A methionine set in a helix, flanked by acidic and hydrophobic neighbours, marks the site examined here on the target, a metallopeptidase family protein. The binder is a nanobody of 119 residues, numbered sequentially along its chain. Every structure and outcome here comes from computation, and nothing has been measured.

Target sequence: MFPVSRERFEAAVMQAIEAIPAEFQPYLEDIHFLVADDSGLRLFGLYEGAGVLAETNLPPRITLFKDTHEHFAESWQELETQVRRTLEHEIGHHFQMGEQELPH

Starting nanobody: QVQLQESGGGLVQAGGSLRLSCAASGTDFSRYSMGWYRQAPGKQREWVAGITVSGFALYADFVKGRFTISRDNAKNTVFLQMNSLKPEDTAVYYCNRVGSPGKLREQPWGKGTQVTVSS

The methionine is target Met14. Its helix also carries Glu10, Ile17 and Glu18, and a nearby strand runs from Phe33 to Ala36. The starting nanobody cannot be placed reliably on the target. Each variant is compared with the parent sequence, meaning the best design up to that point, and all mutations are in the binder.

The first variant combines p.Ser54Tyr in CDR2 with p.Val98Gln in CDR3, and its predicted affinity is higher. A defined complex appears, with Tyr54 lying against target Gln25 and Gln98 against target Met14. Both side chains reach farther than those they replace, which may help the loops settle, although their contributions cannot be separated. This variant becomes the parent sequence.

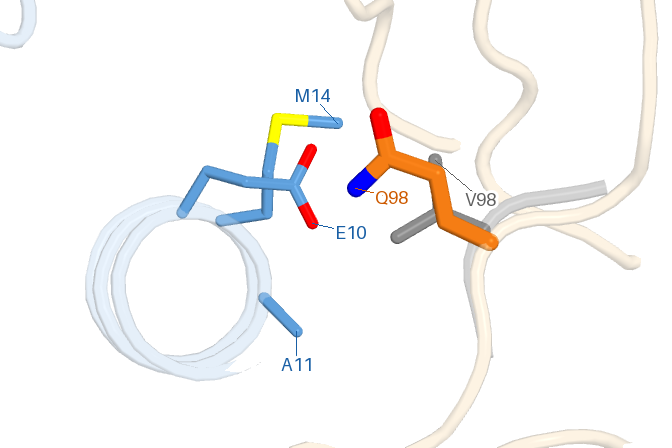
The p.Val98Gln site, with the old side chain in gray, the new one in orange, and target Glu10, Ala11 and Met14 in blue. Dashes in these pictures mark polar contacts in a single prediction; the description keeps to bonds found in a majority of the models.

With p.Gly55His in CDR2 and p.Gly99Lys in CDR3, predicted affinity is much lower. In the parent, Gly55 has no lasting contact with the target and Gly99 only grazes target Ala11. The variant has no dependable binding position, a loss that such sparse contacts do not explain. The parent stays.

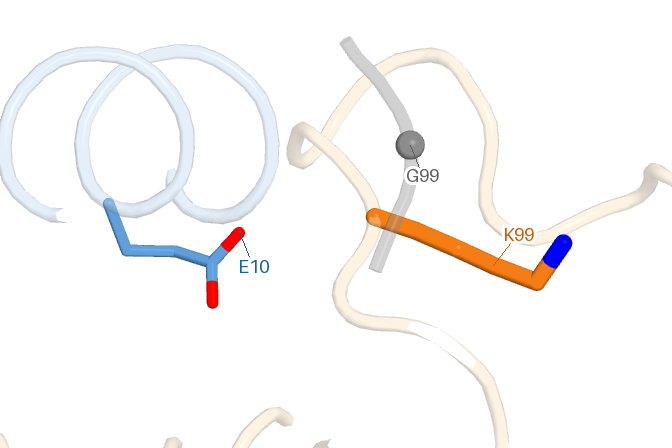
The p.Gly99Lys site near target Glu10, with the variant laid onto the parent's pose.

Pairing p.Ser33Ile in CDR1 with p.Pro101Asp in CDR3 gives a much lower predicted affinity. Binder Ser33 donates a hydrogen bond to target Glu18, which an isoleucine side chain cannot do. Binder Pro101 nestles against target Ala11, Ala12, Gln15 and Trp76, with a backbone hydrogen bond to Arg8, and aspartate would bring charge into that largely nonpolar patch. Either change could explain why the model no longer settles on a complex.

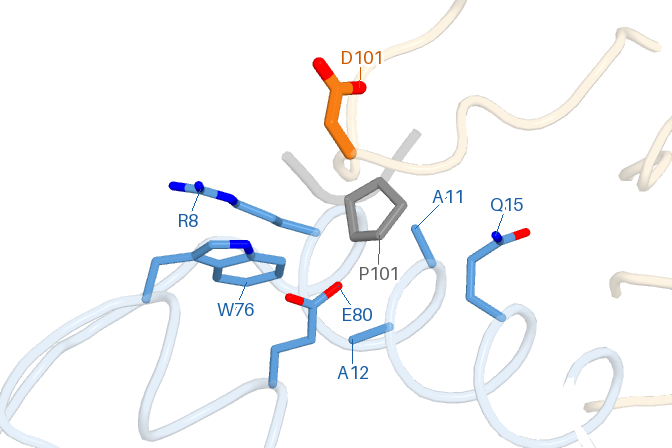
The p.Pro101Asp site with target Arg8, Ala11, Ala12, Gln15 and Trp76.

Three CDR2 mutations, p.Val53Pro, p.Phe56Arg and p.Leu58Ala, together leave predicted affinity far lower. The parent's Val53 makes a backbone hydrogen bond to target Glu18, and proline has no amide hydrogen to offer. Binder Phe56 covers target Ile17, Gln25, Leu28 and Phe33, while Leu58 lies among target Val13, Met14, Phe33, Leu34 and Val35. Losing this much hydrophobic cover plausibly leaves the variant without a defined position.

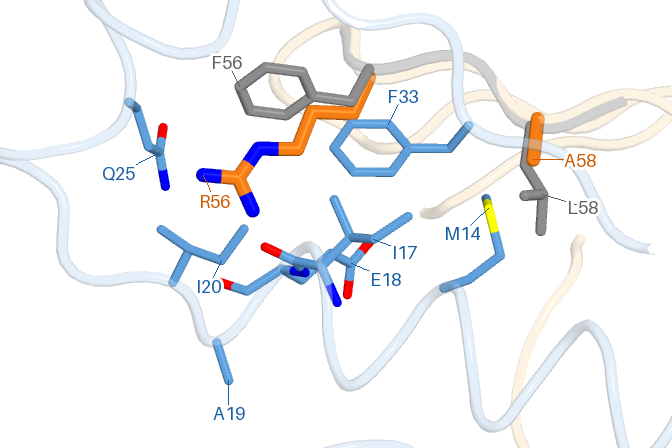
The p.Leu58Ala and p.Phe56Arg sites, overlaid on the parent's pose, with target Met14, Ile17, Gln25 and Phe33.

Next come p.Thr52Ile and p.Leu58Thr, both in CDR2, and predicted affinity is again much lower. Binder Thr52 rests against target Met14, Ile17 and Glu18, where isoleucine may be too bulky. Threonine at 58 is shorter and more polar than leucine, so it would probably fill the hydrophobic space between helix and strand poorly. No reliable complex emerges to distinguish these explanations.

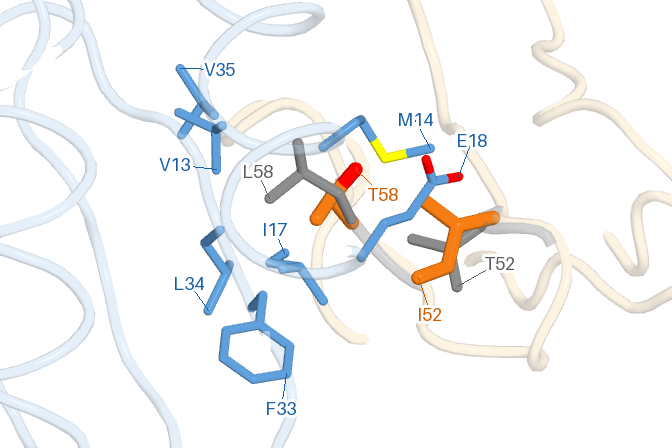
The p.Leu58Thr and p.Thr52Ile sites on the parent's pose, with target Val13, Met14, Ile17, Glu18 and Phe33.

For p.Ile51Met in CDR2 with p.Pro101Phe in CDR3, the model predicts a much lower affinity. Binder Ile51 only brushes target Met14, whereas Pro101 fits closely against the helix at Ala11 and Ala12. Phenylalanine keeps the hydrophobic character but is larger and lacks proline's backbone constraint. That may be why the placement becomes uncertain, though Met51 cannot be excluded as a cause.

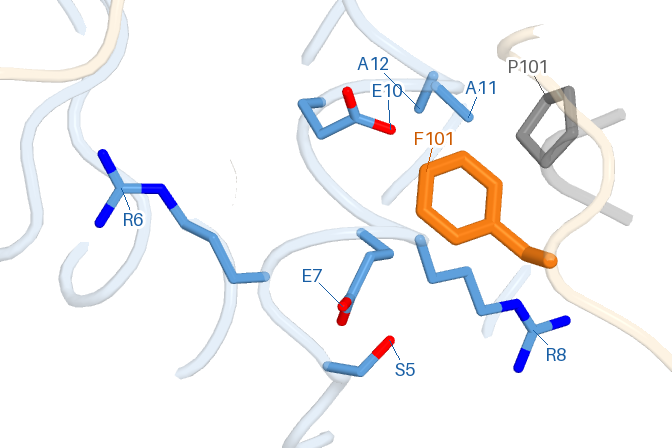
The p.Pro101Phe site, overlaid on the parent's pose, near target Arg8, Ala11 and Ala12.

A variant carrying p.Gly50Gln and p.Tyr54Leu in CDR2 has a far lower predicted affinity. Binder Gly50 sits just within reach of target Met14, and a long side chain there could crowd the interface. Leucine at 54 removes the flat ring that lay against target Gln25. The variant cannot be docked with confidence, so both reasons remain inferences.

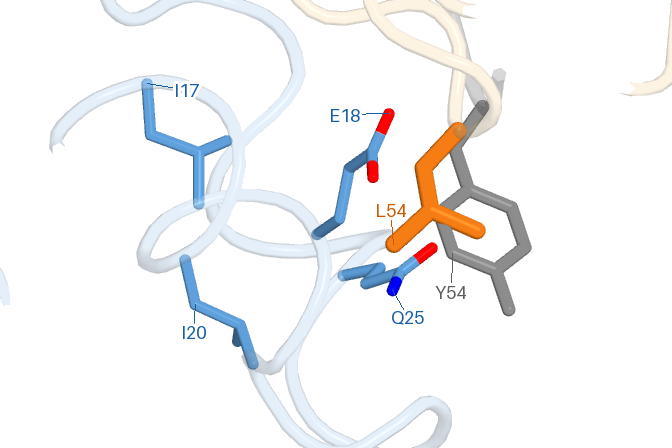
The p.Tyr54Leu site on the parent's pose, with target Ile17, Glu18, Ile20 and Gln25.

When p.Gly50Pro joins p.Tyr59Phe in CDR2, predicted affinity is much lower and no clear complex forms. Binder Tyr59 hydrogen-bonds to target Phe33 and Val35, backbone to backbone, as paired β-strands do. Those bonds should not need the tyrosine hydroxyl. Proline at 50, beside target Met14, is the likelier problem because it tends to distort a strand, but the variant does not isolate it.

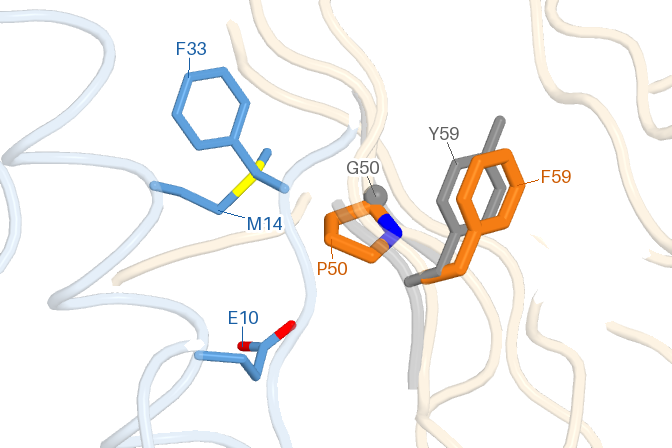
The p.Tyr59Phe and p.Gly50Pro sites, laid onto the parent's pose, with target Glu10, Met14 and Phe33.

The combination of p.Phe56Ile and p.Leu58His in CDR2 with p.Gly99Ser in CDR3 yields a much lower predicted affinity. Histidine would put a polar ring where leucine meets target Val13, Met14 and the strand, which could account for the loss of a defined complex. Isoleucine also trims the side chain facing target Ile17 and Phe33, while Ser99 alters only a marginal contact with Ala11. The parent is unchanged.

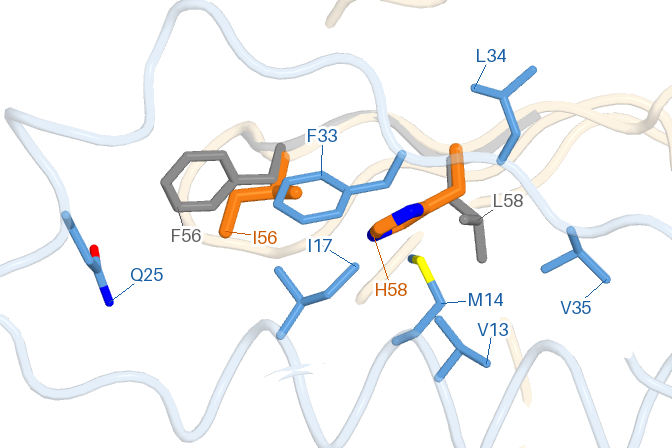
The p.Leu58His and p.Phe56Ile sites on the parent's pose, with target Val13, Met14, Ile17, Phe33 and Val35.

With p.Gly50Ser, p.Gly55His and p.Phe56Thr in CDR2, predicted affinity is higher. Binder Ser50 hydrogen-bonds to target Glu10 and meets Met14 more fully, and His55 skims target Glu29. Thr56 keeps contact with target Ile17, Leu28 and Phe33 but gives up Gln25, so an aromatic ring is not required there. Elsewhere, binder Arg105 gains a salt bridge to target Glu7, while the backbone hydrogen bonds from Val53 to Glu18 and Pro101 to Arg8 disappear. The gain belongs to the set as a whole, and all three mutations enter the parent sequence.

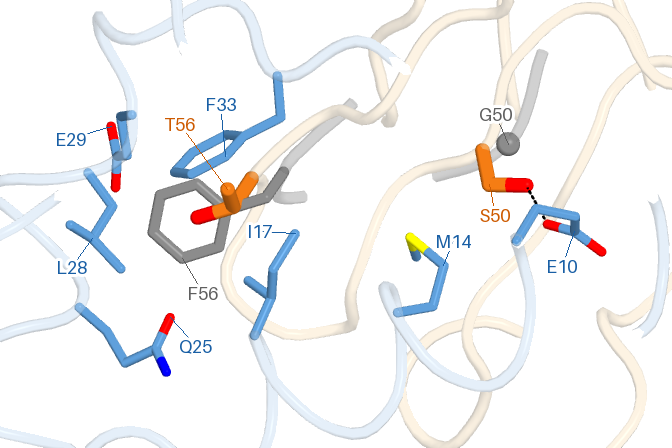
The p.Phe56Thr and p.Gly50Ser sites with target Glu10, Met14, Ile17, Leu28 and Phe33.

On this parent, p.Ser33Ile and p.Leu58Ala make predicted affinity far lower. Each has appeared before with other partners, and again no trustworthy complex results. The pair removes both the hydroxyl that bonds to target Glu18 and most of the side chain wedged between target Met14 and the strand. Either loss might be enough.

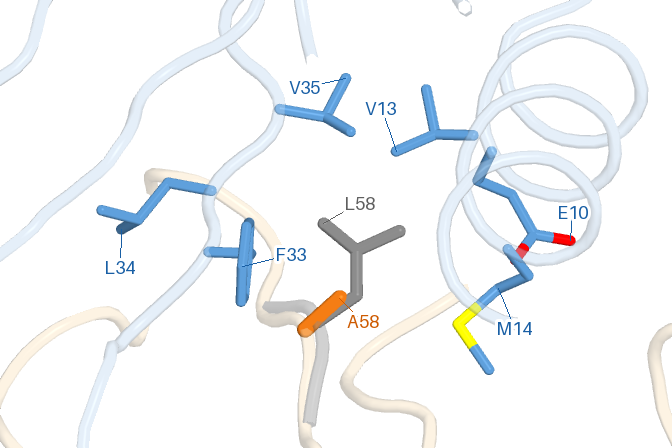
The p.Leu58Ala site, overlaid on the parent's pose, with target Val13, Met14, Phe33, Leu34 and Val35.

Reverting one position with p.Ser50Gly while adding p.Val53Asn gives a higher predicted affinity. Gly50 gives up the hydrogen bond to target Glu10 and only grazes Met14. Asn53 has no persistent target contact, where valine brushed Glu18. Binder Pro101 regains its backbone bond to target Arg8, and framework Trp47 loses contact with Val35. These contacts do not clearly explain the gain, but the Ser50 hydrogen bond is evidently dispensable. Both mutations are carried forward.

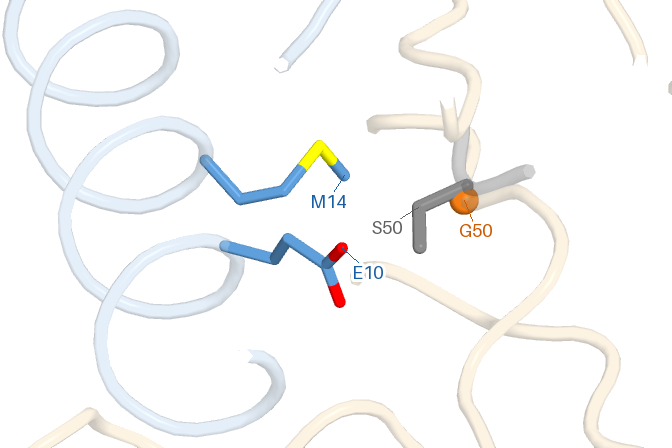
The p.Ser50Gly site with target Glu10 and Met14.

Two mutations seen earlier, p.Tyr59Phe and p.Gly99Lys, now come together, and predicted affinity is higher. Binder Phe59 keeps the backbone pairing with target Phe33 and Val35. Lys99 lightly touches target Glu7 as well as Ala11, and its positive charge may suit this acidic stretch, although no salt bridge is seen. Both were previously part of much poorer variants, so a mutation's effect can be masked by its partners or depend on its background. This becomes the parent sequence.

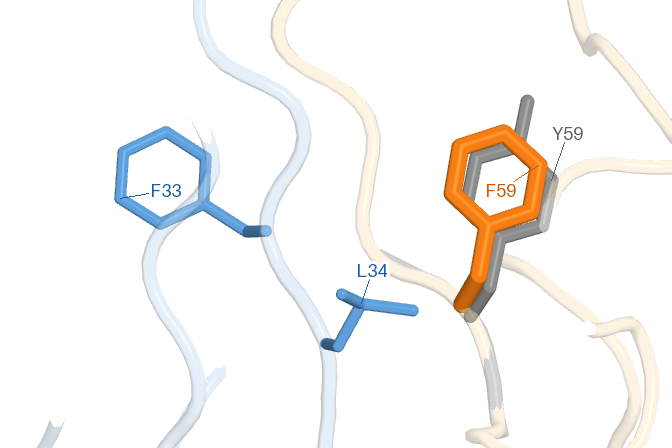
The p.Tyr59Phe site with target Phe33 and Leu34.

For p.Phe59Arg with p.Pro101Leu, predicted affinity is much lower, though a complex still forms. Binder Arg59 preserves the strand pairing and adds contact with target His32. Leu101 occupies the same patch as proline, but its backbone bonds to target Gln15 instead of Arg8. Binder Leu104 loses contact with target Glu7 and Arg8, and Asp61 no longer rests against Val35. The pattern suggests a shifted CDR3 that proline had held in place, though Arg59 may contribute.

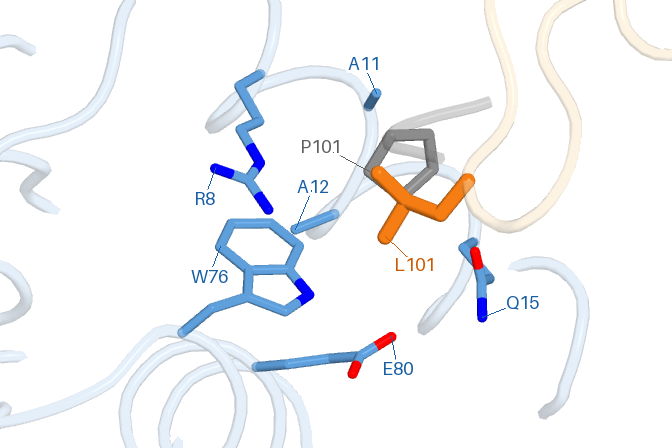
The p.Pro101Leu site with target Arg8, Ala11, Ala12, Gln15 and Trp76.

Introducing p.Gly50Asp and p.Leu58Phe leads to a far lower predicted affinity, with no secure placement. Aspartate at 50 would put a negative charge near target Glu10, in a spot where only glycine and serine have been accommodated. Binder Leu58, which in this parent also reaches target Ile17, gives way to a larger, rigid ring. Repulsion and crowding are both plausible.

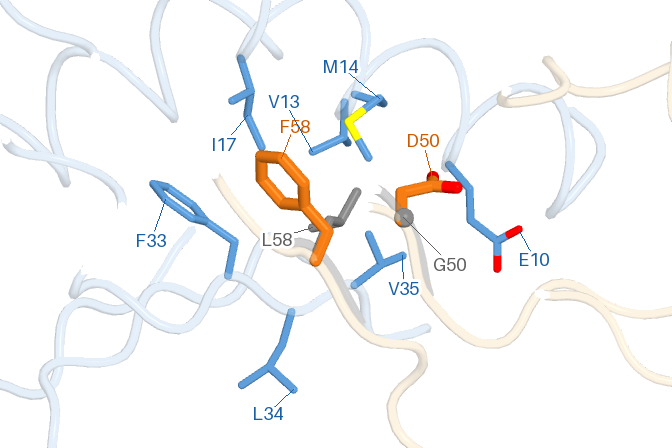
The p.Leu58Phe and p.Gly50Asp sites on the parent's pose, with target Glu10, Val13, Met14, Ile17 and Phe33.

The variant with p.Thr52Ser and p.Phe59Glu in CDR2 and p.Leu104Asn in CDR3 has a lower predicted affinity. Binder Ser52 still brushes target Met14 and Glu18 but no longer Ile17, and Asn104 loses leucine's contacts with target Glu7 and Arg8. Glu59 keeps the strand pairing and hydrogen-bonds to target His32. Binder Trp47 and Gln98 gain hydrogen bonds to target Glu10, and Trp47 meets Val35 again. The added polar bonds apparently fail to make up for the lost nonpolar contact.

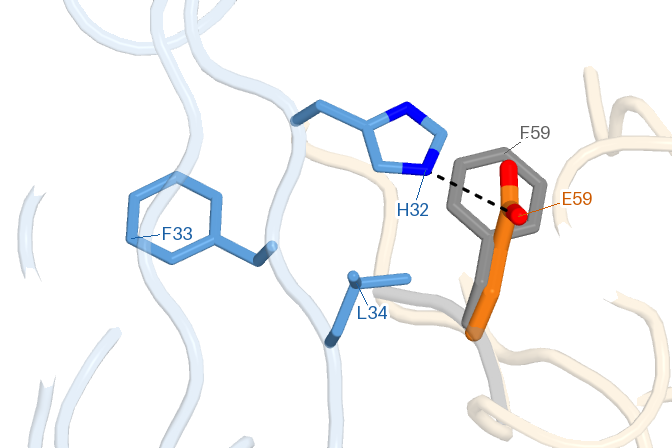
The p.Phe59Glu site with target His32, Phe33 and Leu34.

With p.Ser33Val and p.Tyr54Glu, predicted affinity comes out much lower. The valine side chain cannot hydrogen-bond to target Glu18. Glutamate replaces the ring lying against target Gln25 and adds negative charge near an already acidic helix. Either could be why the nanobody's position becomes undefined.

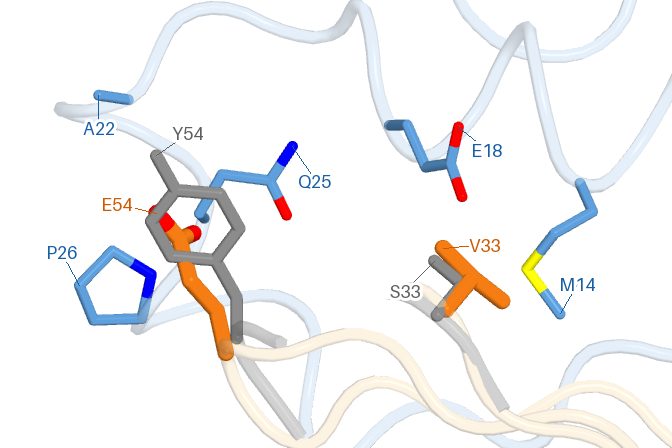
The p.Ser33Val and p.Tyr54Glu sites, laid onto the parent's pose, with target Met14, Glu18, Ala22 and Gln25.

Combining p.Ser33Gln with p.Thr56Tyr results in a far lower predicted affinity and no credible complex. Glutamine can donate a hydrogen bond, but may be too long to meet target Glu18 as serine does. Tyrosine is much larger than the threonine touching target Ile17 and Phe33, yet phenylalanine occupied this position in an earlier parent, so size alone is a doubtful explanation. The parent sequence stands.

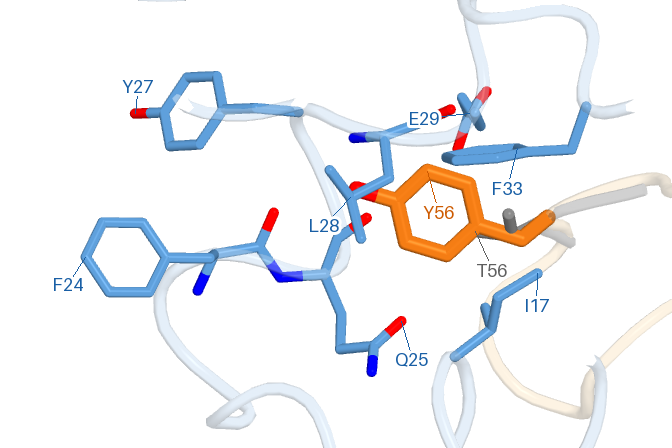
The p.Thr56Tyr site on the parent's pose, with target Ile17, Gln25, Leu28 and Phe33.

The best design overall is the variant that added p.Tyr59Phe and p.Gly99Lys. It differs from the start by p.Val53Asn, p.Ser54Tyr, p.Gly55His, p.Phe56Thr, p.Tyr59Phe, p.Val98Gln and p.Gly99Lys. Its predicted affinity is far higher than that of the starting nanobody, and its interface is modelled with confidence.

Final nanobody: QVQLQESGGGLVQAGGSLRLSCAASGTDFSRYSMGWYRQAPGKQREWVAGITNYHTALFADFVKGRFTISRDNAKNTVFLQMNSLKPEDTAVYYCNRQKSPGKLREQPWGKGTQVTVSS

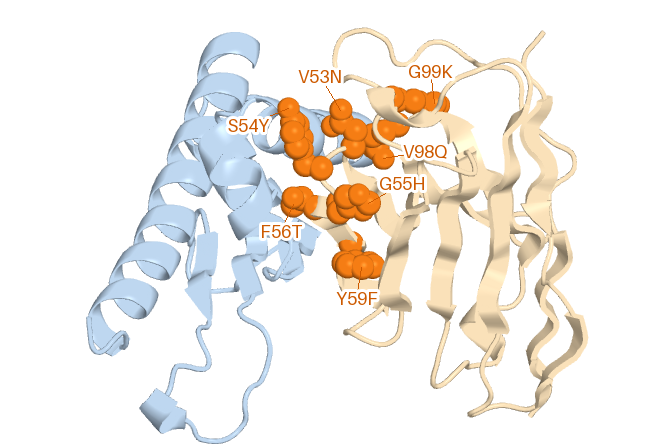
The whole final complex, with the target in pale blue, the binder in pale orange, and side chains that differ from the start as orange spheres.

Because every variant changes several residues, the preferences at single positions are inferred. The predictions favor a binder that pairs with the target's strand and covers the neighbouring helix. Binder positions 59 and 61 supply backbone hydrogen bonds to target Phe33 and Val35, with phenylalanine at 59 in the best design. Leucine at 58 fills the hydrophobic space around target Val13, Met14 and Ile17, and every variant that replaces it fares far worse. Thr56 borders that space, and Tyr54 lies against target Gln25.

Along the helix, the predictions favor a small hydrogen-bond donor, serine, at binder position 33 for target Glu18, with Gln98 against Met14 and Trp47 against Glu10. In CDR3 they favor proline at 101 against target Ala11, Ala12, Gln15 and Trp76, and leucine at 104 against Glu7 and Arg8. They disfavor bulk, charge or proline at binder position 50, replacing Ser33, Tyr54, Leu58 or Pro101, and trading close nonpolar contact for extra hydrogen bonds.